# Shaping a minibinder against an acyl carrier protein

The target was an acyl carrier protein from Planctomycetales.

Target sequence: MTTTNDIIQLMKETGIARGKADTLAADQSLNVQGLDSYDRMSLLTELEEKYNVELPTDVARQLKTLNDIVAHLNGPQPND

Starting binder: MSLEELIEKAAALAERMPPPRKRRALRFLRALRRRFAEIRDDPELVEEMKYVARRAIEKLERELAEMQ

In silico complex, binder last:
């Protein structure tokens, strides 16, 4: 199971939101916490690569918090 | 500049990066092109992606300058 800490570690490894990753609250919007659209797209791109998933725009817009991302990644995965 | 022109500028800069930064940058830009095709009829989303492309250019320019 993927956790919010796993997402934070990915952000640290790839340089997304450097210096802020350890302070992110999992239940607040990433935008409110200082990640702009560039940062969020960088994160989505790295998630697609690491977890071998597709995150089209309508799905990506629903992933506002770390909890949202984890819930999506841990959801039913009948086929990749 | 149009989103297409911004993406082209970012891609030219990305091509100058050493691996693995080049691979990551080109993957990012491929994703940006894919999303543009999804949303090109929505001007608010196009402007958002133009912002994203400009941020990518600034980051690539800064990184290239630091390598000089």

All structures and outcomes here are computed predictions, and none was measured experimentally.

## The polar side chains of binder helix 2

The first mutant combined R27L and R35L, and it ranked worse than the starting design. Binder Arg27 had formed a salt bridge with target Glu46, while Arg35 had paired with target Glu48 and hydrogen-bonded to Thr57 and the Leu55 backbone. Leucine can make none of these bonds, which probably explains the decline, though the two mutations could not be judged separately.

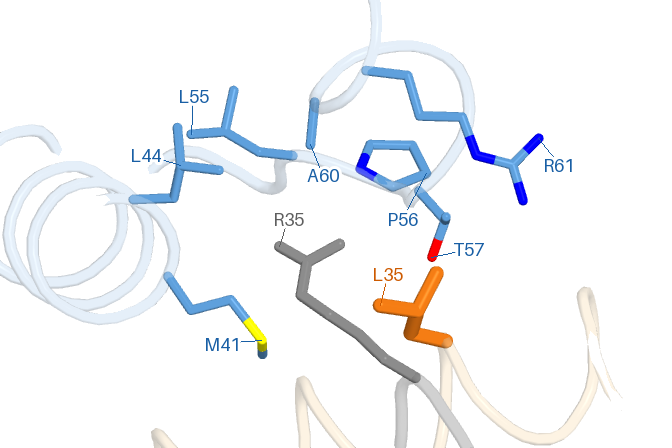
R35L near target Met41, Leu55 and Thr57, with the old side chain gray, the new one orange and target residues blue. Throughout, dashed lines are the polar contacts of just the one model drawn; the description keeps to bonds found in a majority of the models.

## Binder helix 3 and the preceding loop

K59S was predicted to boost binding and became the baseline. In helix 3, binder Lys59 had rested against target Tyr38, which serine hardly reached. Elsewhere, binder Phe28 gained contact with target Thr45 and binder Tyr51 with target Ser37, while binder Arg24 traded its salt bridge to target Glu46 for packing on Thr14. A smaller residue may have let the helices settle differently.

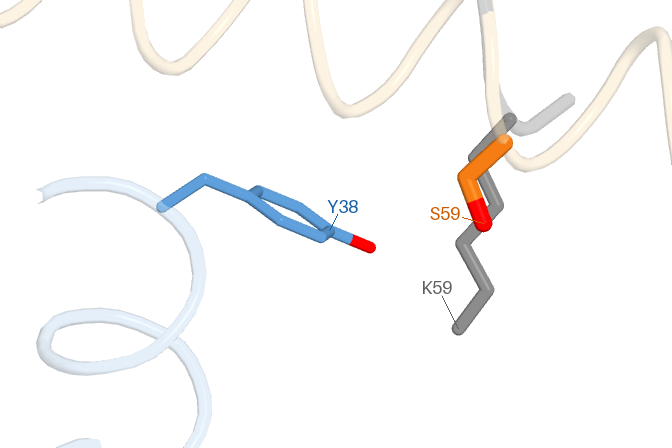
K59S beside target Tyr38.

L45F, also in helix 3, was predicted to be neutral and was not kept. Leucine had only grazed target Thr57, and phenylalanine merely brushed Thr57 and Arg61. Binder Arg55 gained a salt bridge with target Asp39, but binder Tyr51 and Val52 lost some packing.

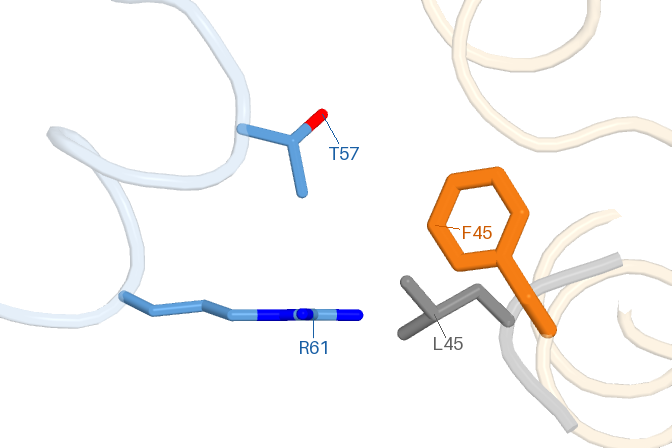
L45F near target Thr57 and Arg61.

With I39V, in the binder's loop, predicted affinity hardly moved, and the baseline stood. Both branched side chains lay against target Thr57, so isoleucine's extra carbon seemed dispensable.

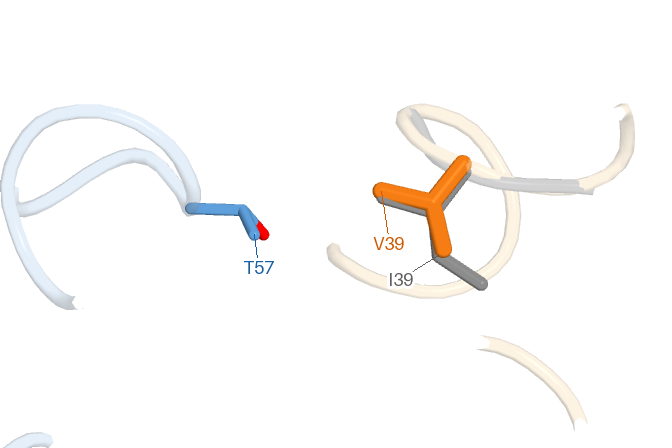
I39V next to target Thr57.

## Helix 2 along target Met41 and Glu46

The modelled interaction got weaker with R27P and R35M together. Binder Pro27 kept contact with target Glu49 but lost Thr45 and the Glu46 salt bridge. Binder Met35 still leaned on target Met41, without arginine's bonds to Glu48 and the Leu55 backbone. Removing both positive charges again appeared to suit this acidic surface poorly, and proline may also have strained the helix.

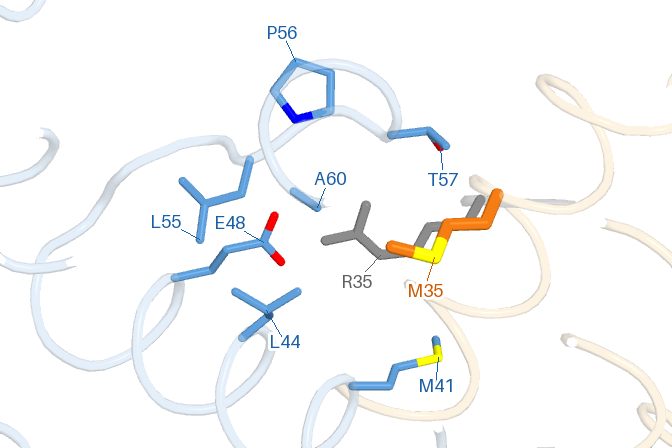
R35M among target Met41, Glu48, Leu55 and Thr57.

F28M left the ranking about level and was set aside. Binder Phe28 had covered target Tyr38, Met41, Ser42 and Thr45, whereas methionine held only Tyr38 and Met41. This suggested that those hydrophobic partners mattered most and that a ring was unnecessary.

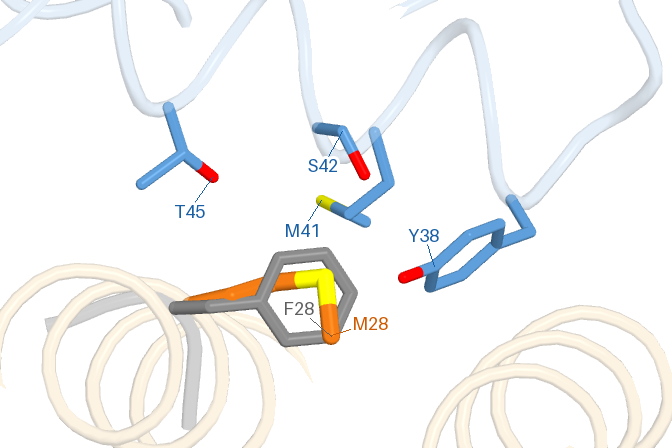
F28M facing target Tyr38, Met41, Ser42 and Thr45.

Pairing F28L with M49L gave higher predicted affinity, and both were carried forward. Binder Leu28 retained target Tyr38 and Met41, while in helix 3 the light touch of residue 49 shifted from target Thr57 to Met41. Binder Arg35 lost its salt bridge to target Glu48, and binder Ala56 eased off target Tyr38. The leucines may have fitted better around Met41, but this mutant alone could not divide the credit.

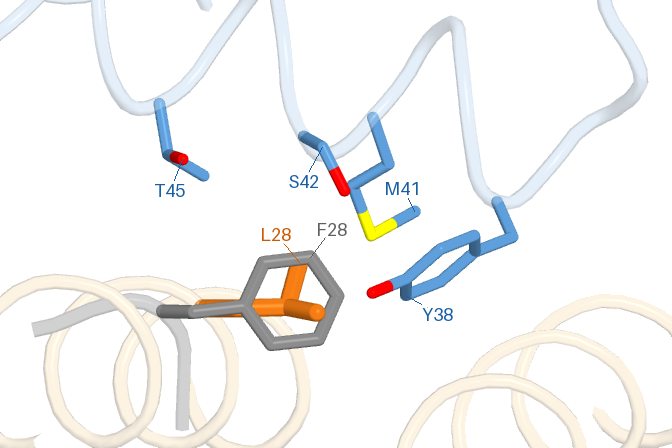
F28L facing target Tyr38, Met41, Ser42 and Thr45.

R24N was predicted to be deleterious. In the baseline, binder Arg24 hydrogen-bonded to the backbone of target Thr14 and lay against Thr14 and Glu46. Asparagine scarcely met Glu46 and was probably too short to reach that backbone.

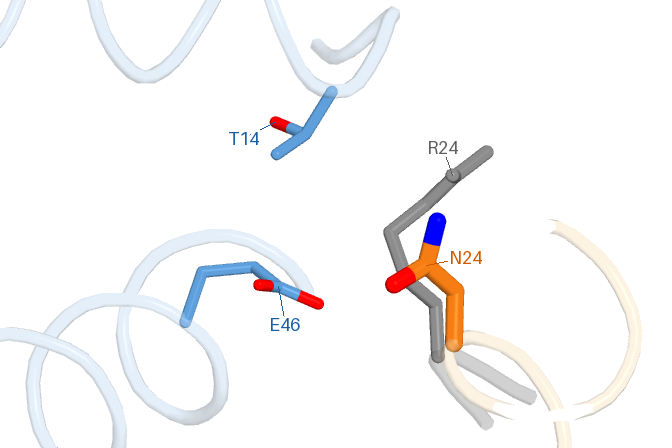
R24N near target Thr14 and Glu46.

## Helix 3 along target Ser37 and Tyr38

The S59Y mutant ranked worse. Despite its size, the binder's new tyrosine only skimmed target Tyr38, as serine had, and binder Arg24 lost its packing on target Glu46. With serine outranking both lysine and tyrosine, this position seemed to prefer a small residue.

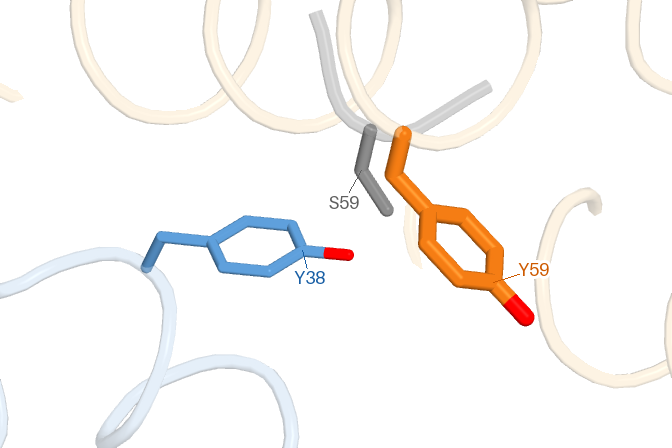
S59Y beside target Tyr38.

L45A with V52F was predicted to diminish binding greatly, and the binder could no longer be placed reliably on the target. Binder Leu45 had made no lasting contact in the baseline, whereas Val52 had nestled against target Ser37, Tyr38 and Met41. A ring might have overcrowded that site, although alanine could also have loosened the binder's fold.

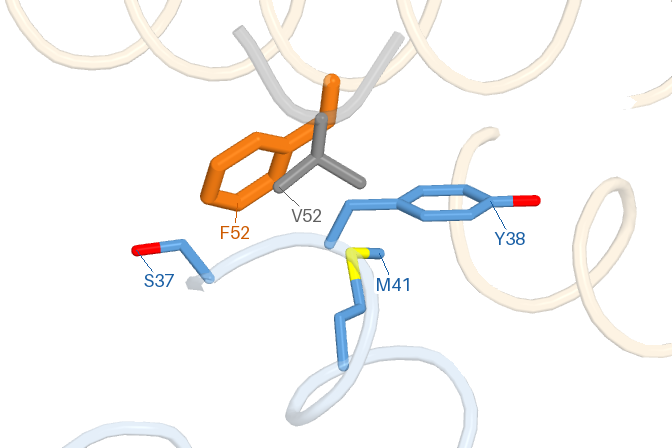
V52F with target Ser37, Tyr38 and Met41.

## Around target Thr14, Asp36 and Tyr38

R24Q was predicted to be beneficial and joined the baseline. Binder Gln24 gave up arginine's packing on target Thr14 and Glu46 but preserved the hydrogen bond to the Thr14 backbone, and binder Glu38 gained contact with target Pro56. Glutamine is one carbon longer than asparagine, so the position apparently needed reach and a hydrogen-bonding group more than charge.

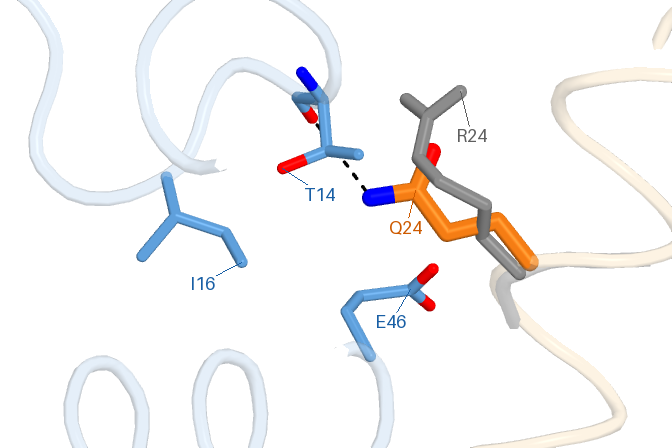
R24Q near target Thr14, Ile16 and Glu46.

A56L, in helix 3, made no appreciable difference to predicted binding and was dropped. Leucine pressed against target Tyr38, which binder Ala56 had only grazed, but the added contact brought no evident benefit.

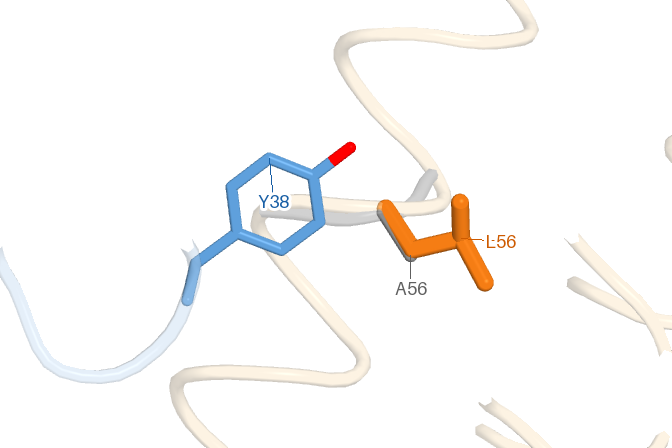
A56L beside target Tyr38.

Predicted affinity was lower after the reversion L28F. The ring added target Ser42 to its partners, and binder Ala56 regained target Tyr38. However, binder Leu49 and Val52 lost target Met41, and binder Tyr51 lost target Ser37. Phenylalanine may have propped helix 3 away, and this single mutation showed that Leu28 itself was favored in this background.

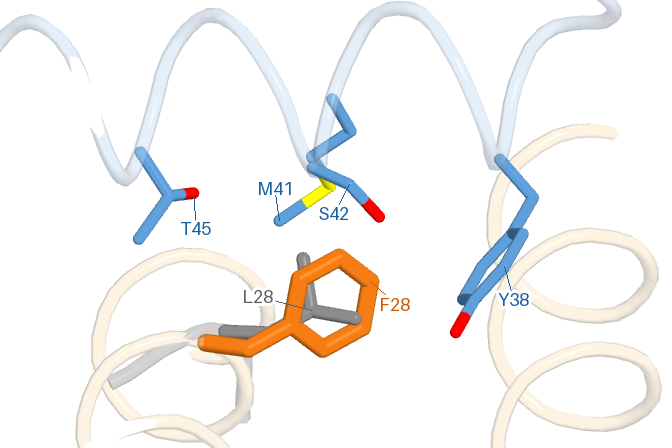
L28F facing target Tyr38, Met41, Ser42 and Thr45.

Y51D ranked far worse. On helix 3, binder Tyr51 had hydrogen-bonded to target Asp36 and lain across Asp36 and Ser37, while aspartate held no stable contact. Packing on target Pro56 and Met41 also suffered. The mutation removed a broad ring and brought negative charge near Asp36, which probably repelled it.

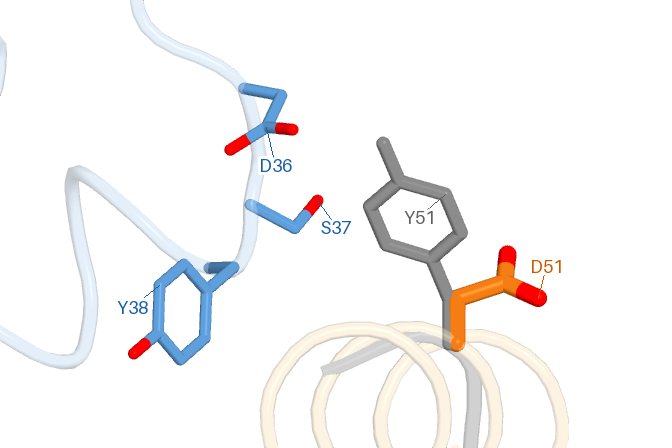
Y51D near target Asp36, Ser37 and Tyr38.

## From target Thr57 to Asp36

When L45F was tried on the current baseline, the modelled interaction got stronger, and the mutation was kept. Binder Leu45 had by now come to rest on target Arg61, and phenylalanine packed on Thr57 instead. Binder Glu48 gained contact with target Met41 as binder Arg35 lost it. The same mutation had been neutral earlier, so the intervening changes at binder positions 24, 28 and 49 may have brought the ring within reach.

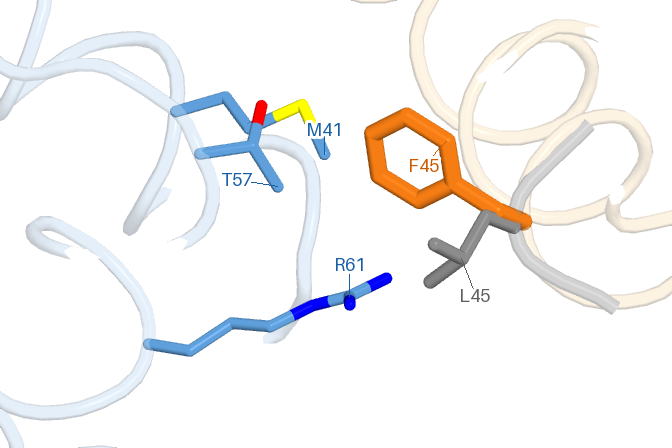
L45F among target Met41, Thr57 and Arg61.

L28V was predicted to be strongly deleterious. Binder Val28 touched target Ser42 but lost leucine's hold on Tyr38 and Met41. Among other shifts, binder Arg35 lost the salt bridge to target Glu48 that had re-formed in the baseline. Valine was probably too short to fill the site, and its branching close to the backbone also suits helices less well.

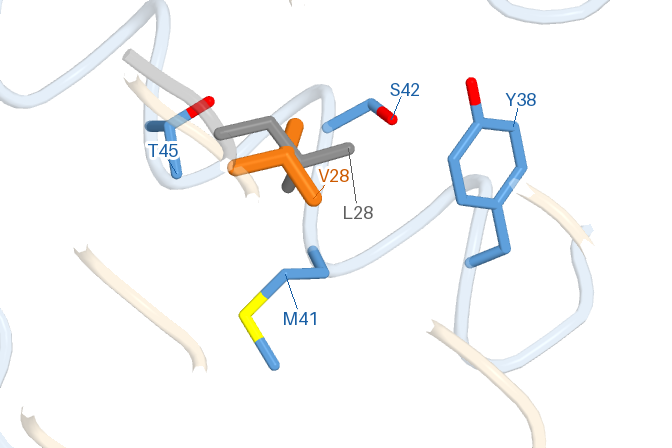
L28V facing target Tyr38, Met41, Ser42 and Thr45.

R55Q ranked about the same, so the arginine stayed. On helix 3, binder Gln55 still lay against target Tyr38 but lacked the salt bridge to Asp36, suggesting that this charge pair contributed little.

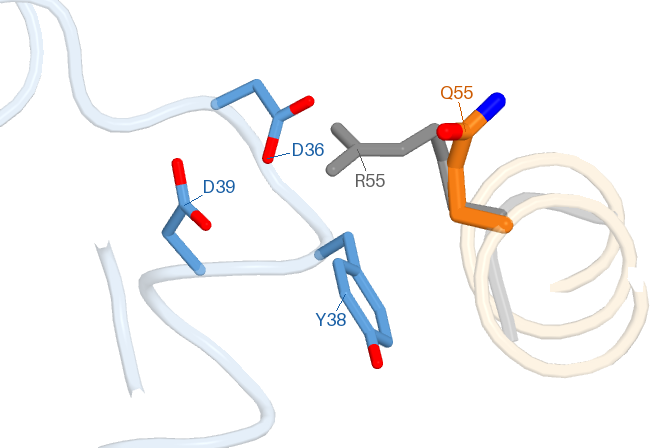
R55Q near target Asp36, Tyr38 and Asp39.

## The interface as a whole

The best design carried R24Q, F28L, L45F, M49L and K59S. It ranked far better than the start, and its interface was predicted with confidence.

Final binder: MSLEELIEKAAALAERMPPPRKRQALRLLRALRRRFAEIRDDPEFVEELKYVARRAIESLERELAEMQ

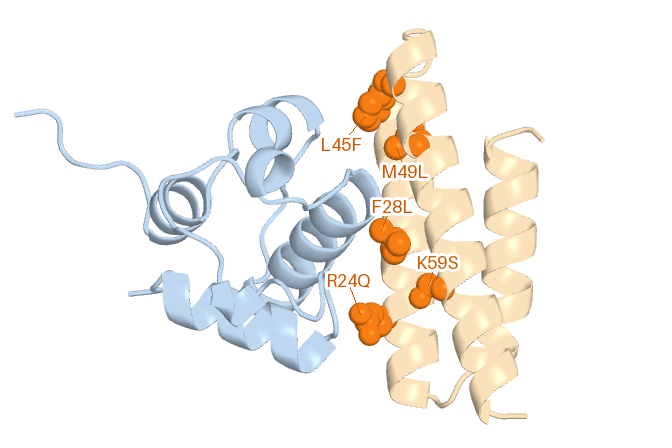
The final complex, with the target pale blue, the binder pale orange and side chains that differ from the start as orange spheres.

The predictions favored a closely fitted hydrophobic center on target Tyr38 and Met41, built from binder Leu28 and Val52 with Leu49 alongside. At position 28, leucine outranked the bulkier phenylalanine and far outranked the shorter valine. Binder Phe45 on target Thr57 helped only once the other mutations were in place.

Around that center, they favored polar side chains with enough reach: binder Tyr51 to target Asp36, binder Gln24 to the target's Thr14 backbone, and binder Arg27 and Arg35 to target Glu46 and Glu48, though these arginines were only replaced together. Binder position 59 did best with a small serine, while positions 39, 55 and 56 tolerated the changes tried.

The predictions argued against aspartate at binder position 51, short side chains at 24 or 28, removing both Arg27 and Arg35, and combining Phe52 with Ala45.